An exposed, largely nonpolar helix bordered by charged residues poses a particular chemical problem: a binder must cover the greasy side chains while accommodating the polar groups around them. The site examined here, on ornithine carbamoyltransferase from Azohydromonas, was of this kind. All structures and binding effects below are model predictions, not experimental findings.

Target sequence: MKPLPSAPLFTAGAVPTGDGEAVLRTALMLRSLAQAGTESPFLRGKHLALVSASVPSSSQDRVETAARRLGARVARLSALAVQGEGARAQDTGRMLGLLYDALDCEDLPAAVLLRLREDCGVPVYEGLGRMDHPVALLLPCLAGATDPAGSAPEDNHCFLLQALLVRTLL

Starting 64-residue minibinder: MSEEDKELRKRIKKLAKEYVEKIKNGEDVSEVLAELLKALKVYKKRRHNIDFEGDIVEILLSII

Backbone model:
């Protein structure tokens, strides 16, 4: 129960030491602040791109909500933007990494995801808001911590997404 | 947004349009790409103050 996902699950090249305990502690802090009504726009000035071959995406809706609540700007890009090949695709990936602080990608071919991770130079998450993403393994830990307000599972998921974003982008 | 940020955004849009035109015409893009990437690196350091990345991405994606 206490074992937390290791760095590859949090990093895609951005967080040098992202571990599950740090993400959990950050989520607990964010939950405390939200319950106290003392929200802070920790992600102000950060820009996220969400890319999915399958739309609409409720998992990316969750990521967008979590990020915007902390002041981030969020854009949705067509999956066609990232599915080219060759030098042009490499150049597009490099440009996306200069335009955005992170990408969240869903339902893209594995080769596309690997290329983006090589080219962008920023975190490239794989289905960050999905229930099968490793960050969701922290839900029982967050739910089990003292919580006088009794946060709903969906709210705890939001805090975990926010925590991962804060830990990887700040 | 400062005047410097407005000029940077304008320069990036111009370079992005030139890049796309050269791609469509089968022309060599090496020089315009180098300038575009250089400008985007400056933009990255300042983009919390520049709210126009959607326009830039739209231009770049116009080549299909």
């Amino acid at each position: 129960m206490k074992p937390l996902p290791s760095a590859p699950l949090f990093t895609a090249g951005a967080v040098p030491t992202g571990d599950g305990e740090a993400v959990l502690r950050t989520a607990l802090m964010l939950r405390s602040l939200a319950q106290a009504g003392t929200e802070s726009p920790f992600l102000r000035g950060k820009h996220l791109a969400l890319v999915s071959a399958s739309v609409p995406s409720s998992s990316q809706d969750r990521v967008e909500t979590a990020a915007r609540r902390l002041g981030a700007r969020v854009a949705r890009l067509s999956a066609l933007a990232v599915q080219g090949e060759g030098a042009r695709a490499q150049d597009t990936g490099r440009m996306l990494g200069l335009l955005y602080d992170a990408l969240d990608c869903e339902d893209l071919p594995a080769a596309v995801l690997l290329r983006l991770r090589e080219d962008c130079g920023v975190p490239v998450y794989e289905g960050l808001g999905r229930m099968d993403h490793p960050v969701a393994l922290l839900l029982p830990c967050l739910a089990g911590a003292t919580d006088p307000a009794g946060s709903a599972p969906e709210d705890n998921h939001c805090f975990l997404l926010q925590a991962l974003l804060v830990r990887t982008l700040l | 947004m400062s005047e410097e940020d407005k000029e940077l955004r304008k320069r990036i849009k111009k370079l992005a349009k030139e890049y796309v035109e050269k791609i469509k015409n089968g022309e060599d893009v090496s020089e315009v790409l180098a300038e575009l990437l250089k400008a985007l690196k400056v933009y990255k350091k300042r983009r919390h103050n520049i709210d126009f990345e959607g326009d830039i991405v739209e231009i770049l994606l116009s080549i299909i």

The starting design, the first lead, had three helices. Helices 1 and 2 met the target helix bearing Met95 and Leu98, while the following loop and helix 3 reached target His47, Arg73 and Tyr100. All mutations refer to the binder.

## Design 1

Against the target, the L36M/K44R variant was predicted to perform worse than the current lead. In helix 2, Met36 made fuller contact with target Met95, and Arg44 kept lysine's hydrogen bond to the target Gly97 backbone while adding one to Tyr100. These gains did not explain the decline.

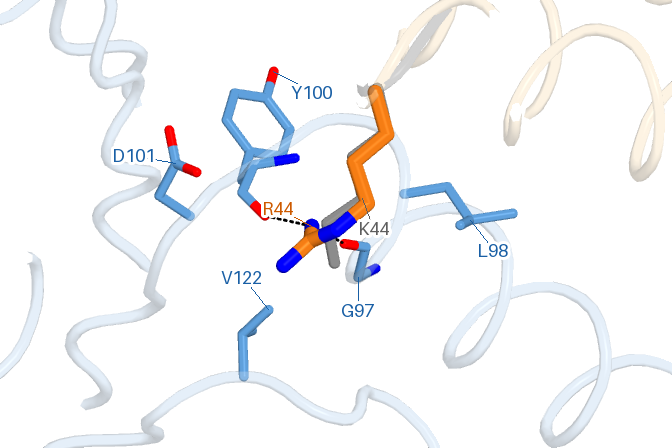
K44R near target Gly97, Leu98 and Tyr100, with the old side chain gray, the new one orange and target residues blue. These views use one predicted model apiece and draw its polar contacts as dashes; some don't hold up in repeat predictions, and the text doesn't count them.

## Design 2

With L37F, Y43E and L61E, the modelled interaction suffered. Phe37 spread from target Arg94 to Asp91, Met95 and Leu98, but binder Leu40 lost Met95. Glu43 gave up tyrosine's marginal contact with target Leu98 and Leu99, and Glu61 lay against target Leu77. Crowding or carboxylates near nonpolar surface may have contributed.

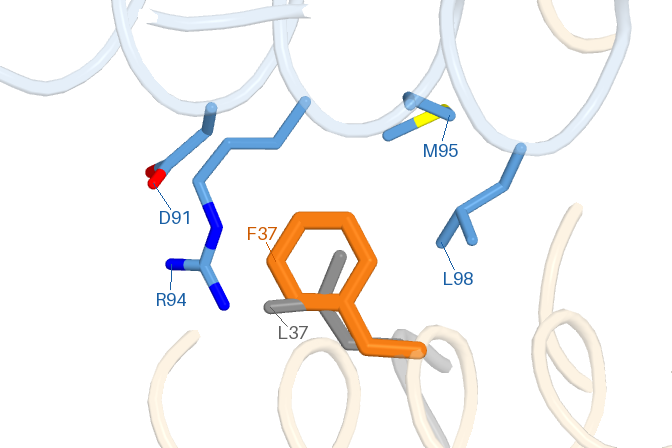
L37F with target Asp91, Arg94, Met95 and Leu98.

## Design 3

One would expect the E53L/L60F/I63F variant to bind far more weakly than the current lead. It could not be placed reliably. The mutations removed Glu53's salt bridge to target Arg73 and enlarged both Leu60, which had rested on target Met95, and the peripheral Ile63. Their effects were inseparable.

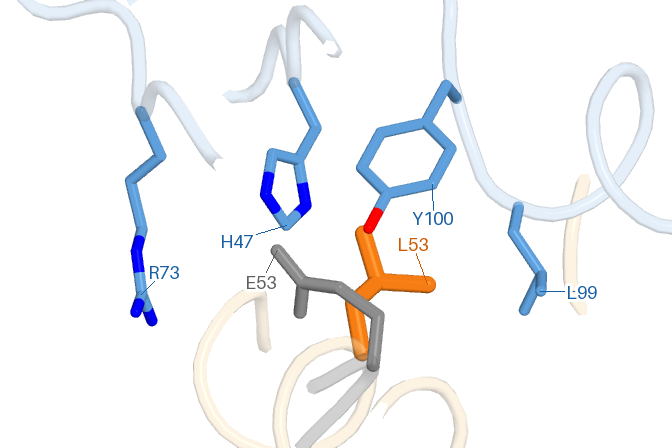
E53L with target His47, Arg73, Leu99 and Tyr100.

## Design 4

The R47G/V57A variant's predicted affinity sank far below the current lead's, and its position was uncertain. Binder Arg47, in the loop, had hydrogen-bonded to the backbone of target Leu98 and Tyr100 and formed a salt bridge with Asp101. Glycine could replace none of that side-chain chemistry, and alanine shortened Val57, which had touched target Tyr100.

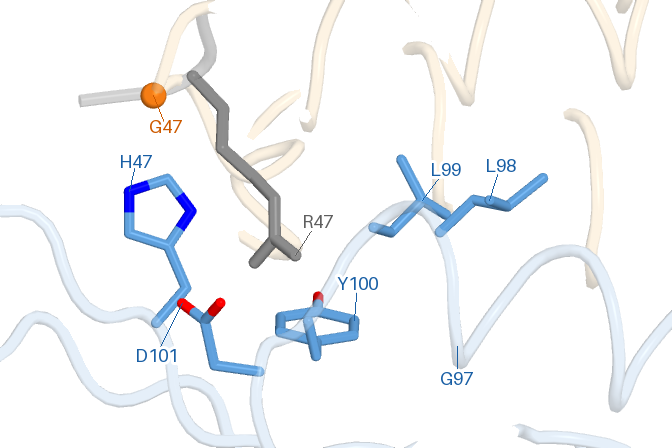
R47G, overlaid on the earlier pose, with target Leu98, Tyr100 and Asp101.

## Design 5

The L37D/Y43I/R47Y variant was predicted to perform far worse than the current lead. No dependable binding mode emerged. Aspartate put a charge where Leu37 had lain along target Arg94, Ile43 replaced a marginal contact, and Tyr47 lacked the positive charge that had complemented target Asp101.

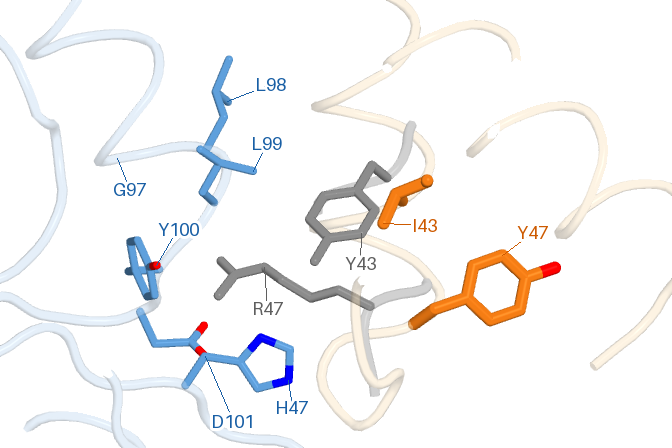
R47Y and Y43I, superposed on the earlier pose, with target Leu98, Leu99 and Asp101.

## Design 6

Under L40V, K44I and I63Y, the computed interaction suffered heavily, leaving no well-defined complex. Valine shortened Leu40's reach toward target Met95 and Leu98, while isoleucine removed the amine that had bonded to the target Gly97 backbone. Either loss could have mattered, as could the added bulk at position 63.

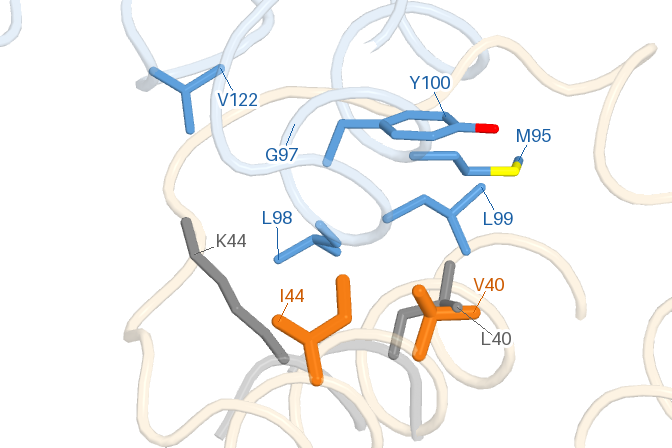
K44I and L40V, overlaid on the earlier pose, with target Met95, Gly97 and Leu98.

## Design 7

E53I alone would be expected to bind more weakly than the current lead. In helix 3, Ile53 kept contact with target His47 and added Leu99 and Tyr100, but the salt bridge to Arg73 disappeared, as did binder Arg47's hydrogen bond to target Leu98. In this pose, the polar losses apparently outweighed the new packing.

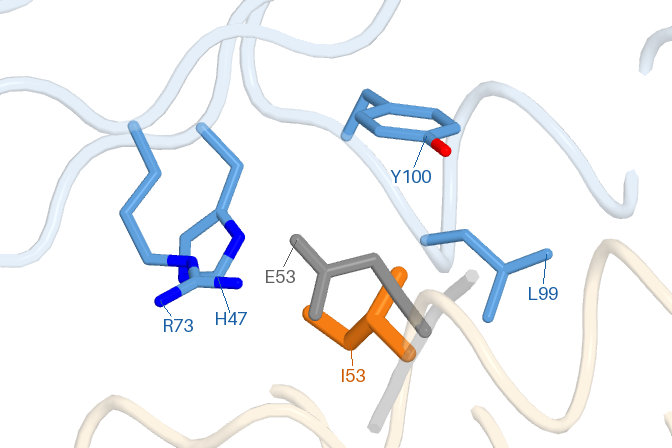
E53I with target His47, Arg73, Leu99 and Tyr100.

## Design 8

The L40A variant's modelled affinity fell far below the current lead's, with no settled orientation. Leu40 had bridged target Met95 and Leu98 from helix 2. A methyl group presumably left that space unfilled, marking this leucine as a hydrophobic anchor.

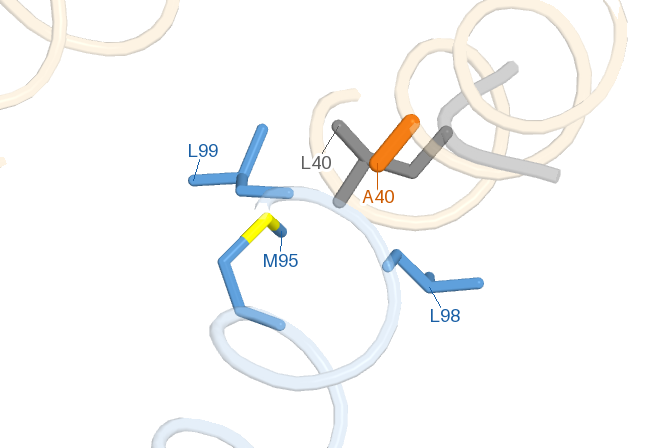
L40A with target Met95, Leu98 and Leu99.

## Design 9

Against the target, R47L was predicted to perform worse than the current lead. Leucine made no lasting contact, whereas arginine had engaged target His47, Leu98, Tyr100 and Asp101. This edge of the site seemed to suit a long, positively charged hydrogen-bond donor.

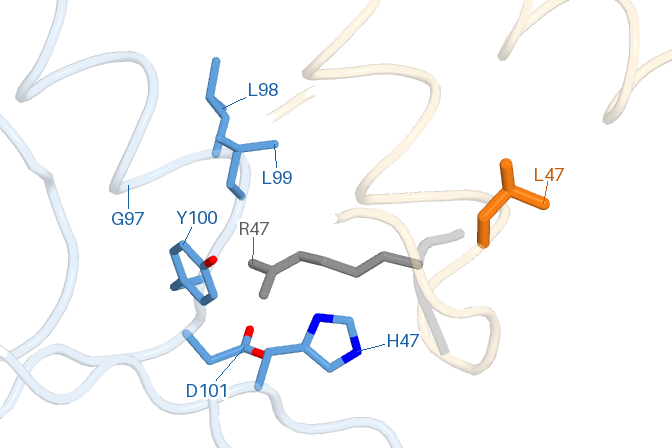
R47L with target His47, Leu98, Tyr100 and Asp101.

## Design 10

With L33N, L37M and L40Q, the predicted interaction suffered severely, and the binder's placement became unreliable. The three helix 2 leucines had covered target Asp91, Arg94, Met95 and Leu98. Although Met37 remained nonpolar, the two amides were probably poor substitutes, particularly at position 40.

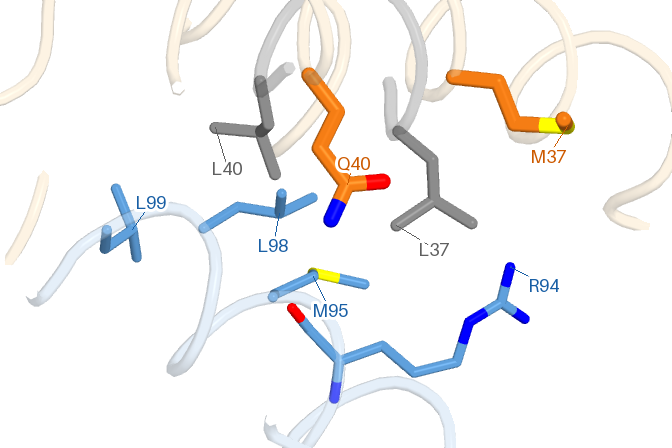
L40Q and L37M, superposed on the earlier pose, with target Arg94, Met95 and Leu98.

## Design 11

One would expect K41I/R47H/E53L to bind much more weakly than the current lead. No credible arrangement was found. Isoleucine replaced Lys41 beside target Leu98, while the other mutations removed the charged partners of target Asp101 and Arg73 together, plausibly compounding the losses seen singly.

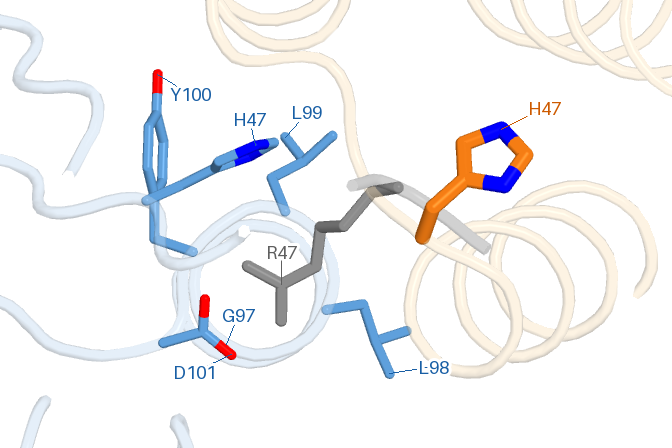
R47H, overlaid on the earlier pose, with target His47, Tyr100 and Asp101.

## Design 12

The I23V/L33V/I50A variant's predicted affinity rose above the current lead's, and all three mutations were carried forward. Val23 in helix 1 met target Arg88 more fully, Val33 retained Asp91, and Ala50 grazed His47 and Arg73.

The pose shifted, bringing binder Leu37, Glu53 and Leu61 against target Met95, Leu99 and Leu80, respectively. Binder Arg47 lost its bonds to target Leu98 and Asp101. The smaller side chains may jointly have allowed a better nonpolar fit.

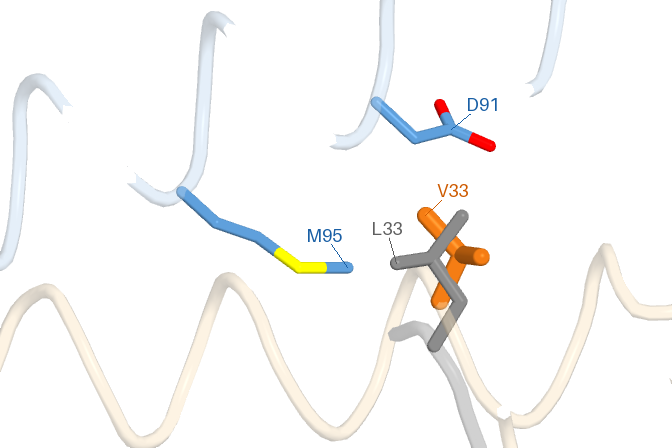
L33V with target Asp91 and Met95.

## Design 13

Made on this new background, E53I was predicted to perform better than the current lead, and it was retained. Ile53 exchanged a hydrogen bond to target His47 for added contact with Tyr100, keeping its packing against His47 and Leu99. Binder Val33 gained target Met95, although Leu61 and Ile63 lost contacts. Unlike in design 7, Glu53 had no salt bridge to surrender, which may explain the reversal.

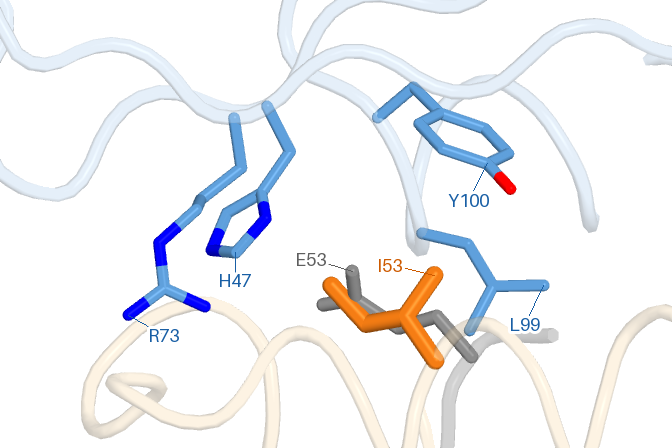
E53I with target His47, Arg73, Leu99 and Tyr100.

## Design 14

With H48P, L61F and I64N, the modelled interaction was essentially unaffected, and the lead stood. Pro48 gained packing and a backbone hydrogen bond with target His47, and Phe61 extended from target Ala81 to Thr92 and Leu96. However, Asn64 forfeited isoleucine's contacts with target Leu80 and Ala81, and binder Val33 lost Met95. Gains and losses may have cancelled.

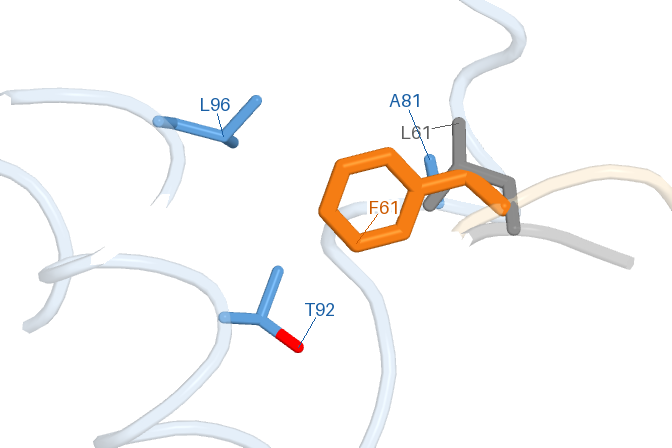
L61F with target Ala81, Thr92 and Leu96.

## Design 15

One would expect K41R/H48P to bind more tightly than the current lead, which it replaced. Arg41 lay against target Leu98 as lysine had, and Pro48 only brushed target His47. The contacts explained little, though proline may have stiffened the loop.

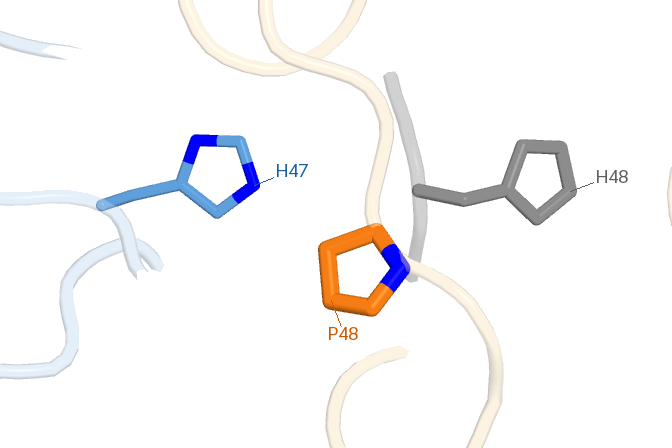
H48P with target His47.

## Design 16

The D51E/D55E/L61F variant's computed affinity rose above the current lead's, and it took over. The longer Glu51 formed a salt bridge with target Arg73, while position 55 stayed out of contact. Phe61 again reached target Thr92 and Leu96 as well as Ala81, now with binder Ile64 intact, and Pro48 formed its backbone hydrogen bond to target His47. Charge pairing and aromatic packing may both have helped.

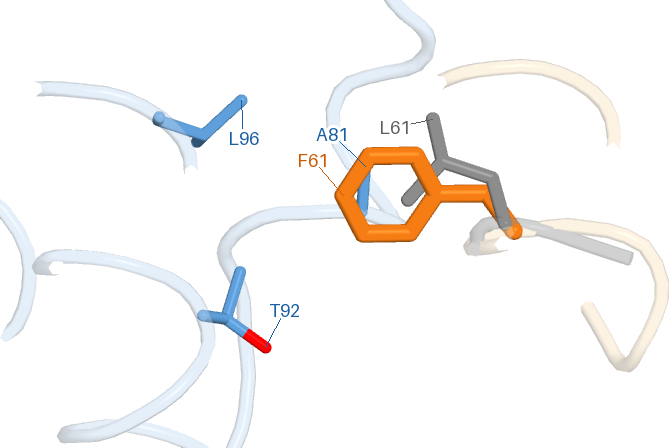
L61F with target Ala81, Thr92 and Leu96.

## Design 17

The R41I/K44E/E51P variant was predicted to perform far worse than the current lead, and its pose was unresolved. Ile41 shortened the side chain beside target Leu98, Glu44 could not donate lysine's hydrogen bond to the target Gly97 backbone, and Pro51 removed the partner of target Arg73.

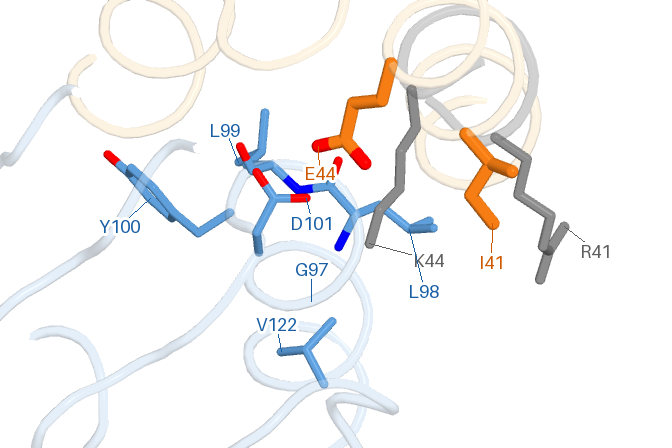
K44E and R41I, superposed on the earlier pose, with target Gly97, Leu98 and Asp101.

## Requirements of the site

Design 16 was the best overall, with a confidently modelled interface and far better predicted binding than the start. It carried I23V, L33V, K41R, H48P, I50A, D51E, E53I, D55E and L61F.

Final sequence: MSEEDKELRKRIKKLAKEYVEKVKNGEDVSEVVAELLKALRVYKKRRPNAEFIGEIVEILFSII

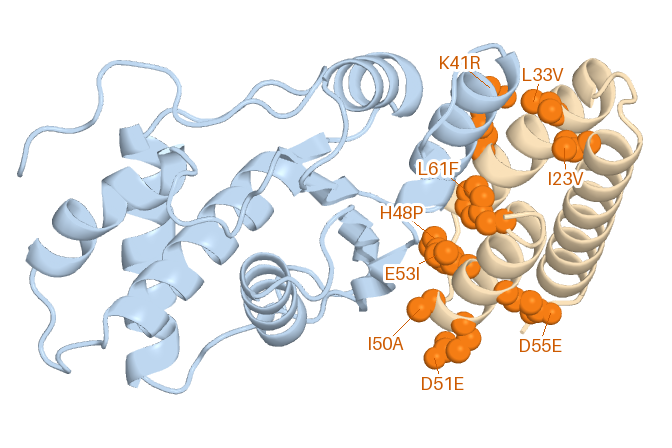
The final complex, with the target pale blue, the binder pale orange and side chains that differ from the start as orange spheres.

The predictions favored a nonpolar cover over target Met95, Leu98 and Leu99, centered on binder Leu40 and supported by Tyr19, Val33, Leu36, Leu37 and Leu60. Binder Ile53 and Val57 extended it to target Tyr100, and Phe61 and Ile64 toward Ala81. Smaller residues at positions 23, 33 and 50 were favored as a group, and isoleucine at 53 only after the pose had shifted.

At the rim, the predictions favored a long cationic residue at 41, lysine at 44 for the target Gly97 backbone, proline at 48 and an acidic partner for target Arg73, finally Glu51. These preferences came mostly from combined mutations. They argued against shrinking Leu40, placing polar groups in the nonpolar center or removing salt bridges without compensation. Replacing binder Arg47 was also disfavored in the starting pose, although it made no steady contact in the final one.